# Mutations in a minibinder against a TatD family hydrolase

The target was a TatD family hydrolase from Bacteroidota.

Target sequence: MFVDTHSHIYSPEFNIDRTEVVNRATTSGIKKIVLPNIDSSSIKPMLDLSASYPNVCYPLIGLHPTSVKEDFRNELEIVRFWLDRHQFFGIGEIGLDLFWDQTFVEEQTEVFRVQLQWAKERKLPVVIHVRDSFEEVFEEVGKAADENLRGVFHSFTGTLKQAEQIINWGFKLGVNGIVTFKNAGVDKVIAQIDPKHLLLETDSPYLAPVPFRGKRNESAHIIQVAAKVAELHNTTPEEIAEITTKNAEEMFGI

Starting minibinder: DDDDDDDEDDPIMDEIMVKFGGNRAALRAFAEKIAEQLRRMPDSNSPRARRFRRILRRLRRRLAQ

Here is the predicted structure of the unmutated complex.
């Protein structure tokens, strides 16, 4: 049995067949799916999905760095409103994205700091997005790190040294379909990391693993991610599933 | 050499194609945005600039199909 720790299957790409997608996941052995939020516009779709599948879909609340614009204060107020009034299993998706747009670096950093503090106050894990921003994210996590801050660096694509720092803070590394990509280099790093430090994820609709590459991703494809991780560690997909599912259930209280 | 487009398996292309690949006008607009950002970069030899050139070339190749 698997947990997909990072999926946006509430997004419009699934409007036609969302129910079938969830059913394929559960019949394939995925027992739980974590749903990180993006911004105010995704909250209702996310909560509607989790209400429809309360024993499968587990919502997080947060403001994604790519949604941080001039109106970020209003967005944060909406996110805080929901955090105060609804049960969430973590604070996510948060962090910094310096690939797509660098205009709002300072605002992204402020939003990230605020949400790290919210997570510590509520004793909730964080789900951290890093894109071209390891130095900036590491600076902020390093300042905030203590016994009350835990979480996952989702979609990890860093170096072994960066993975070691994340582990040293007590964080997990999120592994998705990129681990199956021939020349992405993630497989070589993940091969050197004990599975007790890993979470599995899909990042649906993105990053479908081989052999589904180029298609819309879905949580059922986590099986391909698990198979690759098992191969890298000379073990079985069932053992990887057991280790990483325990990690996920402990992290998110699910 | 900034033309090394098939040696690195960059997952950002997978994301771009999910976001924009079904809409040629959107994909073309995104390619132009990347080209503009690349022209503004102060260091044309930085890792970011090289990555943007690889992305742009792959986008233009797909738009030419």
């Amino acid at each position: 049995m698997f947990v997909d720790t990072h999926s946006h299957i509430y997004s419009p790409e699934f409007n036609i067949d969302r129910t079938e997608v969830v059913n394929r996941a559960t019949t394939s052995g995925i027992k739980k799916i974590v749903l990180p939020n993006i911004d105010s516009s995704s909250i209702k779709p996310m909560l509607d999905l989790s209400a429809s599948y309360p024993n499968v879909c587990y919502p997080l609340i947060g403001l994604h760095p790519t949604s941080v614009k001039e109106d970020f204060r209003n967005e944060l107020e909406i996110v805080r409103f929901w955090l105060d009034r609804h049960q969430f299993f973590g604070i996510g998706e948060i962090g910094l994205d310096l690939f797509w747009d660098q205009t709002f670096v300072e605002e992204q950093t402020e939003v990230f700091r605020v949400q790290l503090q919210w997570a510590k106050e509520r004793k909730l894990p964080v789900v951290i997005h890093v894109r071209d921003s390891f130095e900036e994210v590491f600076e902020e996590v390093g300042k905030a790190a203590d016994e009350n801050l835990r979480g996952v660096f989702h979609s990890f694509t860093g170096t072994l040294k960066q993975a070691e720092q994340i582990i040293n803070w007590g964080f997990k590394l999120g592994v998705n379909g990129i681990v199956t990509f021939k020349n992405a280099g993630v497989d070589k790093v993940i091969a050197q990391i004990d599975p007790k430090h890993l979470l599995l994820e899909t990042d649906s609709p993105y990053l479908a693993p081989v052999p589904f590459r180029g298609k819309r991703n879905e949580s059922a494809h986590i099986i391909q991610v698990a198979a690759k991780v098992a191969e890298l560690h000379n073990t079985t997909p069932e053992e990887i599933a057991e280790i990483t599912t325990k990690n996920a259930e402990e992290m998110f209280g699910i | 050499d900034d033309d090394d487009d098939d040696d690195e398996d960059d997952p950002i292309m997978d994301e771009i194609m999910v976001k924009f690949g079904g809409n040629r006008a959107a994909l073309r607009a995104f390619a132009e945005k990347i080209a503009e950002q690349l022209r503004r970069m102060p260091d044309s030899n930085s890792p970011r600039a090289r990555r943007f050139r690889r992305i742009l070339r792959r986008l233009r190749r797909r738009l030419a199909q």

All structures and binding outcomes below were estimated by computation, and none was measured.

## Asp9 to Ser and Glu15 to Pro

The first step examined Asp9 to Ser with Glu15 to Pro, and predicted binding was greatly diminished. In the starting design, both residues lay in helix 1. Asp9 touched the target's Phe181 and Asn183, hydrogen-bonded to its Lys182 backbone and formed a salt bridge with its Arg213. Glu15 paired with the target's Arg131 and touched its Tyr206 and Leu207, although it sat near the like charge of its Asp203.

The variant could not be placed reliably on the target. Lost charge pairs or a helix disrupted by proline could have been responsible, and the starting design remained the parent sequence.

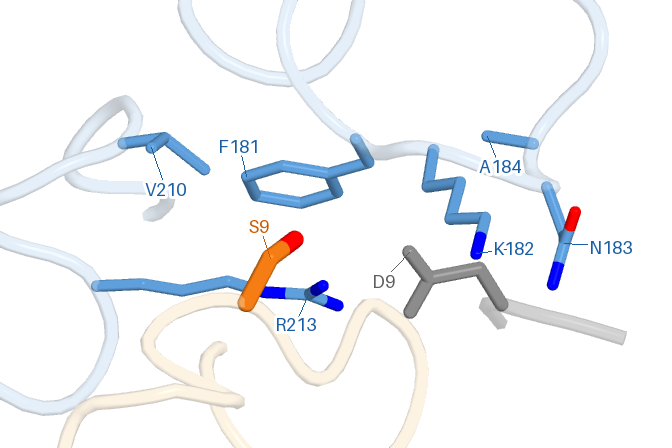
Asp9 to Ser is shown with the variant laid onto the earlier pose near the target's Phe181, Asn183 and Arg213, with the old side chain gray, the new one orange and target residues blue. These views use one predicted model apiece and draw its polar contacts as dashes; the text counts only contacts that most of the models share.

## Asp14 to Lys and Val18 to Ile

Asp14 to Lys with Val18 to Ile lowered predicted affinity sharply. In helix 1, Asp14 had touched the target's Phe181 and paired with its Arg213, while Val18 had rested against its Pro205 and Tyr206. The variant again had no dependable binding position. Lysine would put a positive charge beside Arg213, making repulsion a plausible cause, but this step did not separate the mutations. Neither was kept.

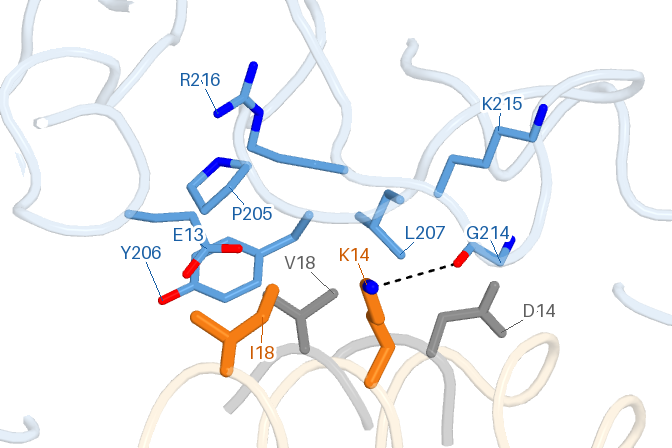
Asp14 to Lys and Val18 to Ile are shown with the target's Pro205, Tyr206, Leu207 and Arg216.

## Pro11 to Ile

For Pro11 to Ile, the computed verdict was stabilizing for binding. Pro11, in helix 1, had touched the target's Ile178 and Phe181, whereas isoleucine touched only Phe181, and the binder shifted on the target. The binder's Asp7 took over from Asp9 in contacting the target's Asn183 and pairing with its Arg213. The binder's Gln37 also reached the target's Asp101, while its Ile12 lost contact with the target's Arg131.

Isoleucine offers a nonpolar surface to an aromatic ring and restores the backbone amide hydrogen that proline lacks. The benefit may therefore have come from a more regular helix or from the new seating. This variant became the parent sequence.

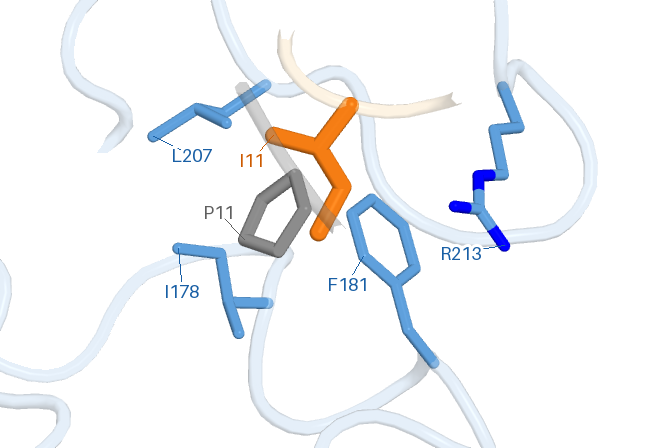
Pro11 to Ile is shown with the target's Ile178, Phe181, Leu207 and Arg213.

## Ile12 to Thr and Phe52 to His

Ile12 to Thr with Phe52 to His left an about equally good binder in the prediction. Ile12 in helix 1 and Phe52 in helix 3 had both lain against the target's Phe99 and Trp100. Threonine kept both contacts, while histidine lost Phe99 but stayed against Trp100 and hydrogen-bonded to its backbone.

Elsewhere, the binder's Glu15 gained contact with the target's Leu207, and the binder's Arg51 bonded to the target's Phe99 backbone and paired with its Asp132. New polar interactions may have offset the loss of nonpolar surface. The parent sequence was retained.

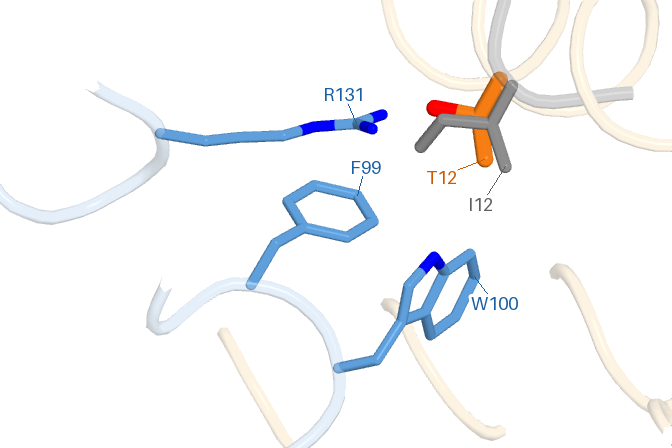
Ile12 to Thr is shown with the target's Phe99, Trp100 and Arg131.

## Lys19 to Arg

According to the prediction, Lys19 to Arg made the binder no better or worse at holding the target. Lys19, in helix 1, had only grazed the target's Glu13 and Tyr206. Arginine kept the positive charge and made fuller contact with Tyr206, as its flat guanidinium group often does with aromatic rings. That contact apparently added little, and the mutation was not adopted.

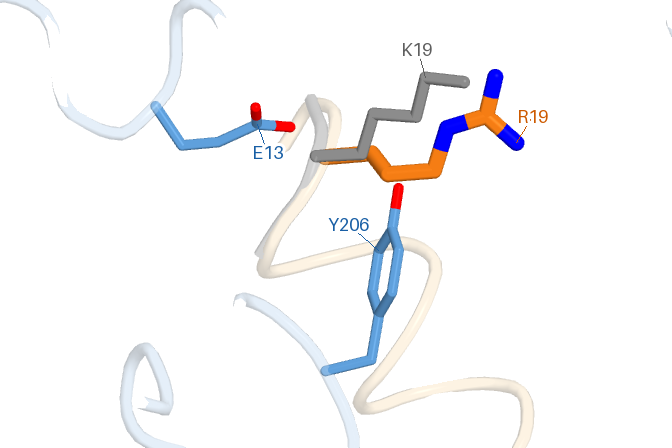
Lys19 to Arg is shown with the target's Glu13 and Tyr206.

## Gln37 to Val

This step examined Gln37 to Val, and predicted binding was essentially unaffected. Gln37, in helix 2, had lain against the target's Asp101. The shorter, nonpolar valine lost that contact and only brushed the target's Trp100, while the binder's Asp7 gained a hydrogen bond to the target's Asn183 backbone. The Asp101 contact thus appeared dispensable, and the parent sequence was unchanged.

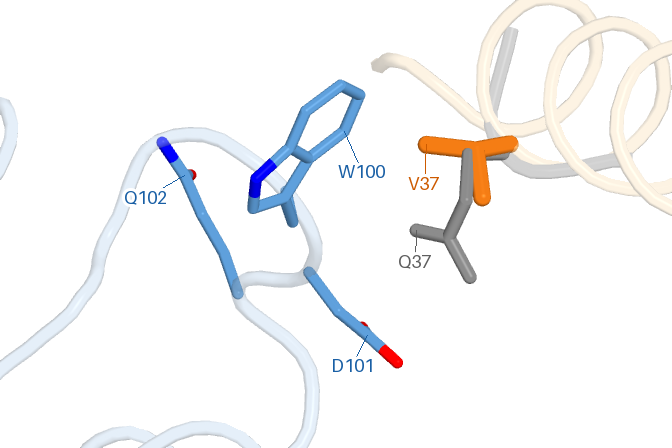
Gln37 to Val is shown with the target's Trp100, Asp101 and Gln102.

## Lys33 to Leu and Arg48 to Leu

Lys33 to Leu with Arg48 to Leu lowered predicted affinity greatly. Lys33, in helix 2, had sat near the like charge of the target's Lys69, and its replacement made no steady contact with the target. Arg48, in helix 3, had hydrogen-bonded to the target's Phe99 backbone and touched its Gln102. Leu48 lay against Phe99, but a leucine side chain cannot donate a hydrogen bond.

Losing that bond may have outweighed any relief of charge repulsion, although either mutation could have contributed. The binder's Asp7 again bonded to the target's Asn183 backbone. The pair was discarded.

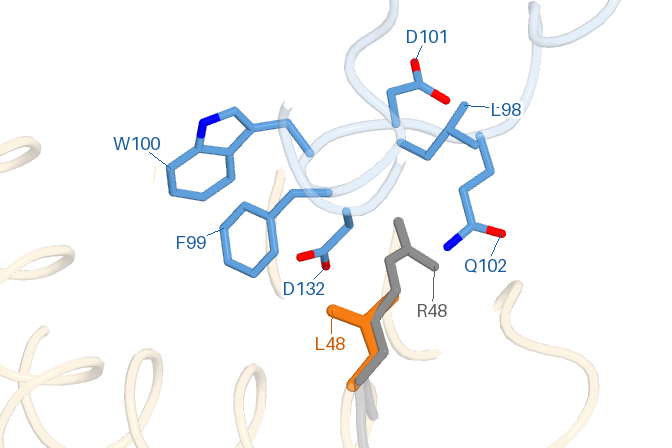
Arg48 to Leu is shown with the target's Leu98, Phe99, Trp100 and Gln102.

## Val18 to Ile

For Val18 to Ile alone, the computed verdict was neutral for binding. The larger side chain kept its contacts with the target's Pro205 and Tyr206 and also reached its Arg216. The binder's Asp7 gained the bond to the target's Asn183 backbone, but the binder's Asp14 lost its salt bridge with the target's Arg213.

This tolerance suggested that Asp14 to Lys had caused the earlier loss, although the parent sequence had changed since then. A neighboring positive charge may be costlier than a missing salt bridge. Val18 was retained.

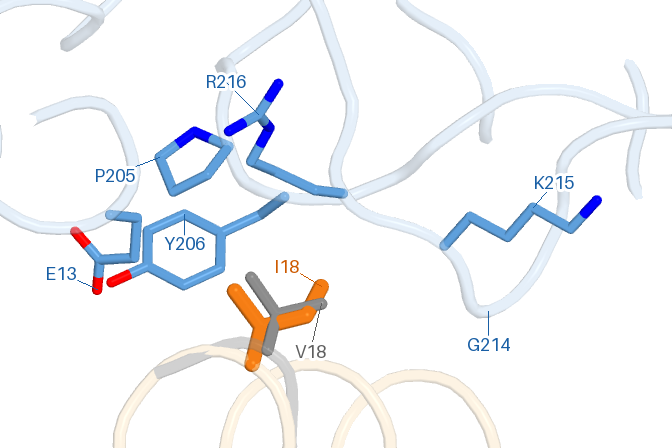
Val18 to Ile is shown with the target's Pro205, Tyr206 and Arg216.

## Lys33 to Pro

Lys33 to Pro left a weaker binder in the prediction. Proline removed the like charge near the target's Lys69 and made no steady contact of its own. The binder's Gln37 exchanged its contact with the target's Asp101 for a hydrogen bond to the target's Trp100 backbone, and the bond from the binder's Asp7 to the target's Asn183 reappeared. These contacts did not readily explain the loss, though proline may have distorted helix 2. The mutation was dropped.

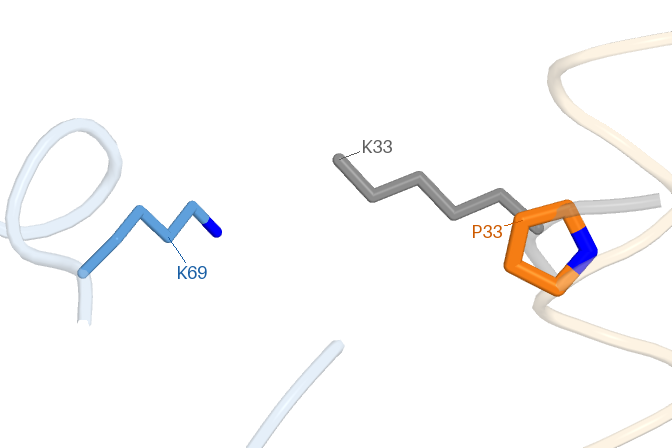
Lys33 to Pro is shown with the target's Lys69.

## Arg48 to Asn

According to the prediction, Arg48 to Asn made the binder worse at holding the target. Asparagine only grazed the target's Phe99 and Gln102, and the hydrogen bond to the Phe99 backbone disappeared. New interactions of the binder's Asp7 and Arg51, with the target's Asn183 and Asp132 respectively, did not compensate.

This single mutation isolated the value of Arg48. Asparagine can donate hydrogen bonds, so the loss suggested that arginine's reach mattered as well as its polarity. Arg48 was retained.

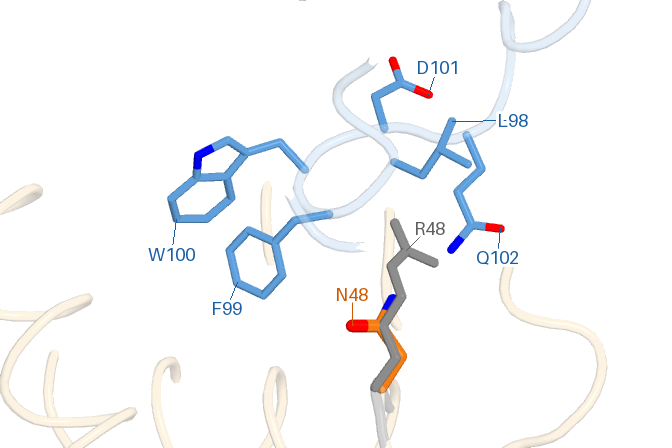
Arg48 to Asn is shown with the target's Leu98, Phe99 and Gln102.

## Ile12 to Phe and Arg48 to Ser

This step examined Ile12 to Phe with Arg48 to Ser, and predicted binding was diminished. Phe12 kept isoleucine's contacts with the target's Phe99 and Trp100, but Ser48 lost the backbone hydrogen bond and scarcely reached the target's Gln102. The binder's Ile16, Gln37 and Phe52 lost contact with the target's Trp100, Asp101 and Phe99, respectively, while its Arg51 paired with the target's Asp132.

The bulkier phenylalanine may have crowded its neighbors, but shortening residue 48 could have accounted for the outcome by itself. Neither mutation was kept.

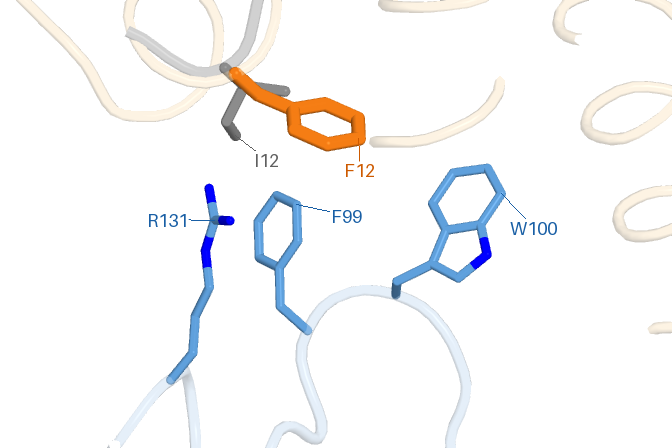
Ile12 to Phe is shown with the target's Phe99, Trp100 and Arg131.

## Arg40 to Asp and Arg48 to Pro

Arg40 to Asp with Arg48 to Pro lowered predicted affinity. Arg40, in helix 2, had hydrogen-bonded to the target's Thr103, and Arg48 had held the nearby Phe99 backbone. Neither replacement kept a steady contact with the target, although the binder's Asp7 and Arg51 again gained interactions with the target's Asn183 and Asp132. The result agreed with a need for a long donor at position 48 and left the contribution of Arg40 unresolved. The parent sequence was retained.

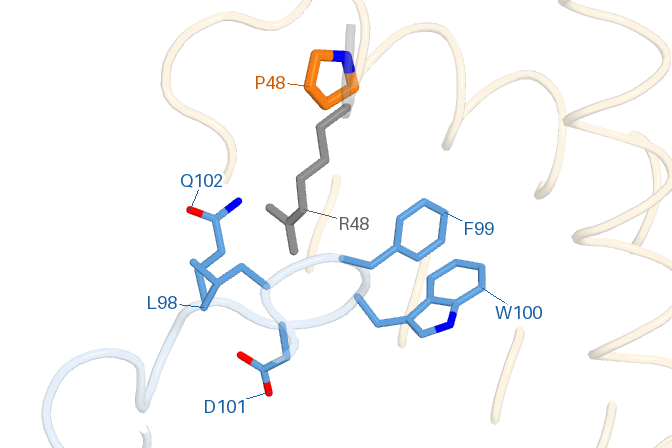
Arg48 to Pro is shown with the target's Leu98, Phe99 and Gln102.

## Asp7 to Glu and Glu15 to Met

For Asp7 to Glu with Glu15 to Met, the computed verdict was stabilizing for binding. In helix 1, the longer Glu7 preserved the salt bridge with the target's Arg213 and the contact with its Asn183, and also reached its Ala184. Met15 gave up the salt bridge with the target's Arg131, kept contact with its Tyr206 and added its Leu207.

Flexible, nonpolar methionine may have suited this aromatic and aliphatic surface better than a carboxylate, which is costly to strip of water. Neither mutation was tested alone, so the gain belonged to the pair. Both entered the parent sequence.

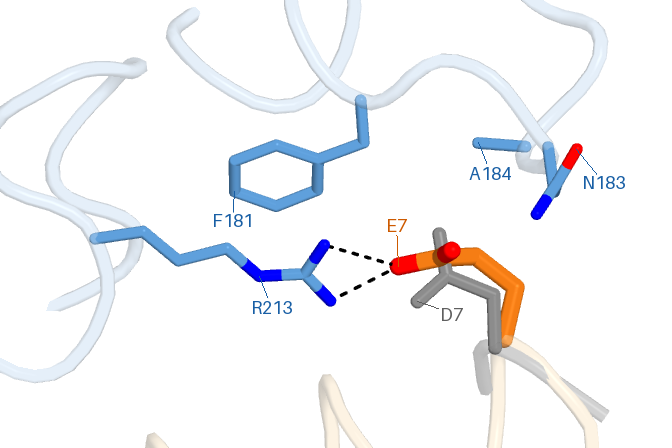
Asp7 to Glu is shown with the target's Asn183, Ala184 and Arg213.

## Asp10 to Asn

Asp10 to Asn left an about equally good binder in the prediction. Both side chains at this helix 1 position only skimmed the target's Arg213. Removing the charge presumably mattered little because Asp10 formed no salt bridge, unlike the binder's Glu7 and Asp14. The mutation was not adopted.

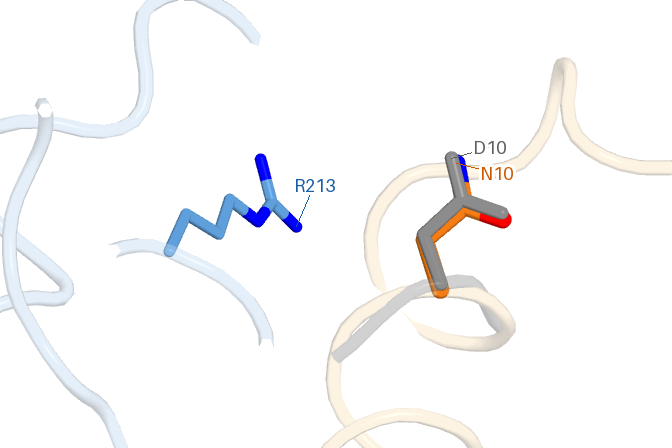
Asp10 to Asn is shown with the target's Arg213.

## Lys19 to Arg and Gln37 to Val

According to the prediction, Lys19 to Arg with Gln37 to Val made the binder no better or worse at holding the target. Arg19, like the lysine, made only slight contact with the target's Glu13 and Tyr206. Val37 again lost the target's Asp101 and grazed its Trp100. Both positions appeared peripheral, as they had separately, and the parent sequence was unchanged.

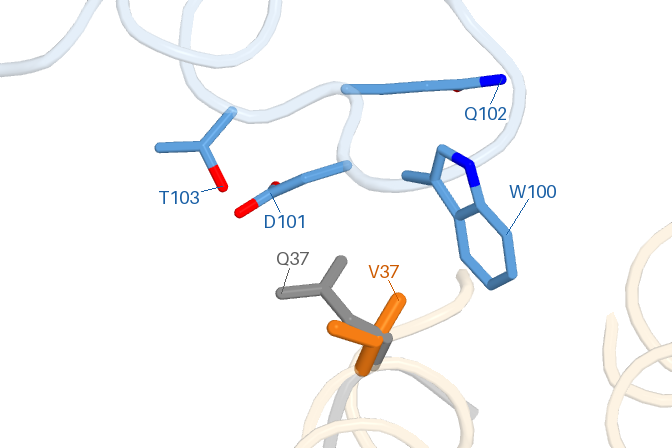
Gln37 to Val is shown with the target's Trp100, Asp101, Gln102 and Thr103.

## The resulting design and what the predictions favored

The best design carried Asp7 to Glu, Pro11 to Ile and Glu15 to Met. Its interface was modelled with confidence, and its predicted binding was far better than that of the starting design.

Final sequence: DDDDDDEEDDIIMDMIMVKFGGNRAALRAFAEKIAEQLRRMPDSNSPRARRFRRILRRLRRRLAQ

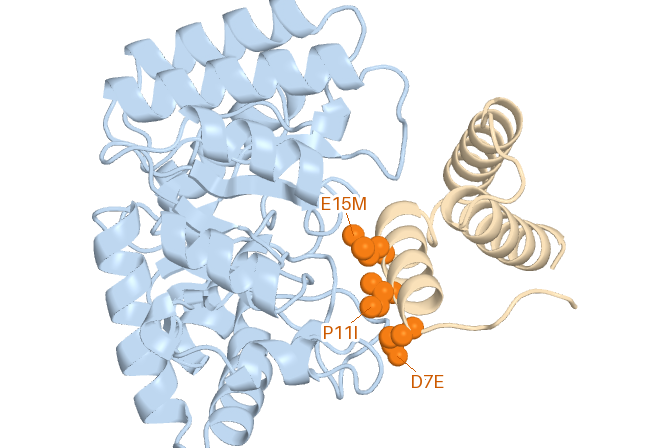
The whole final complex is shown with the target pale blue, the binder pale orange and the side chains that differ from the start as orange spheres.

Along helix 1, the predictions favored acidic residues at binder positions 7 and 14, facing the target's Arg213. Between and beyond them, they favored nonpolar side chains: Ile11 against the target's Phe181, Met15 (introduced with Glu7) against its Tyr206 and Leu207, and valine or isoleucine at position 18 against its Pro205 and Tyr206.

The target's Phe99 and Trp100 formed the other main patch, covered by the binder's Ile12, Ile16, Phe30, Ile34, Arg51 and Phe52. This largely nonpolar group tolerated Thr12 and His52 together. The clearest preference was for arginine at binder position 48, donating a hydrogen bond to the target's Phe99 backbone, since every variant that replaced it was predicted to bind less well. Binder positions 10, 19 and 37 were indifferent to the mutations tried.

The predictions argued against shorter side chains at binder position 48 and proline at positions 11 and 33. On the weaker evidence of paired mutations, they also argued against proline at position 15 and a positive charge at position 14.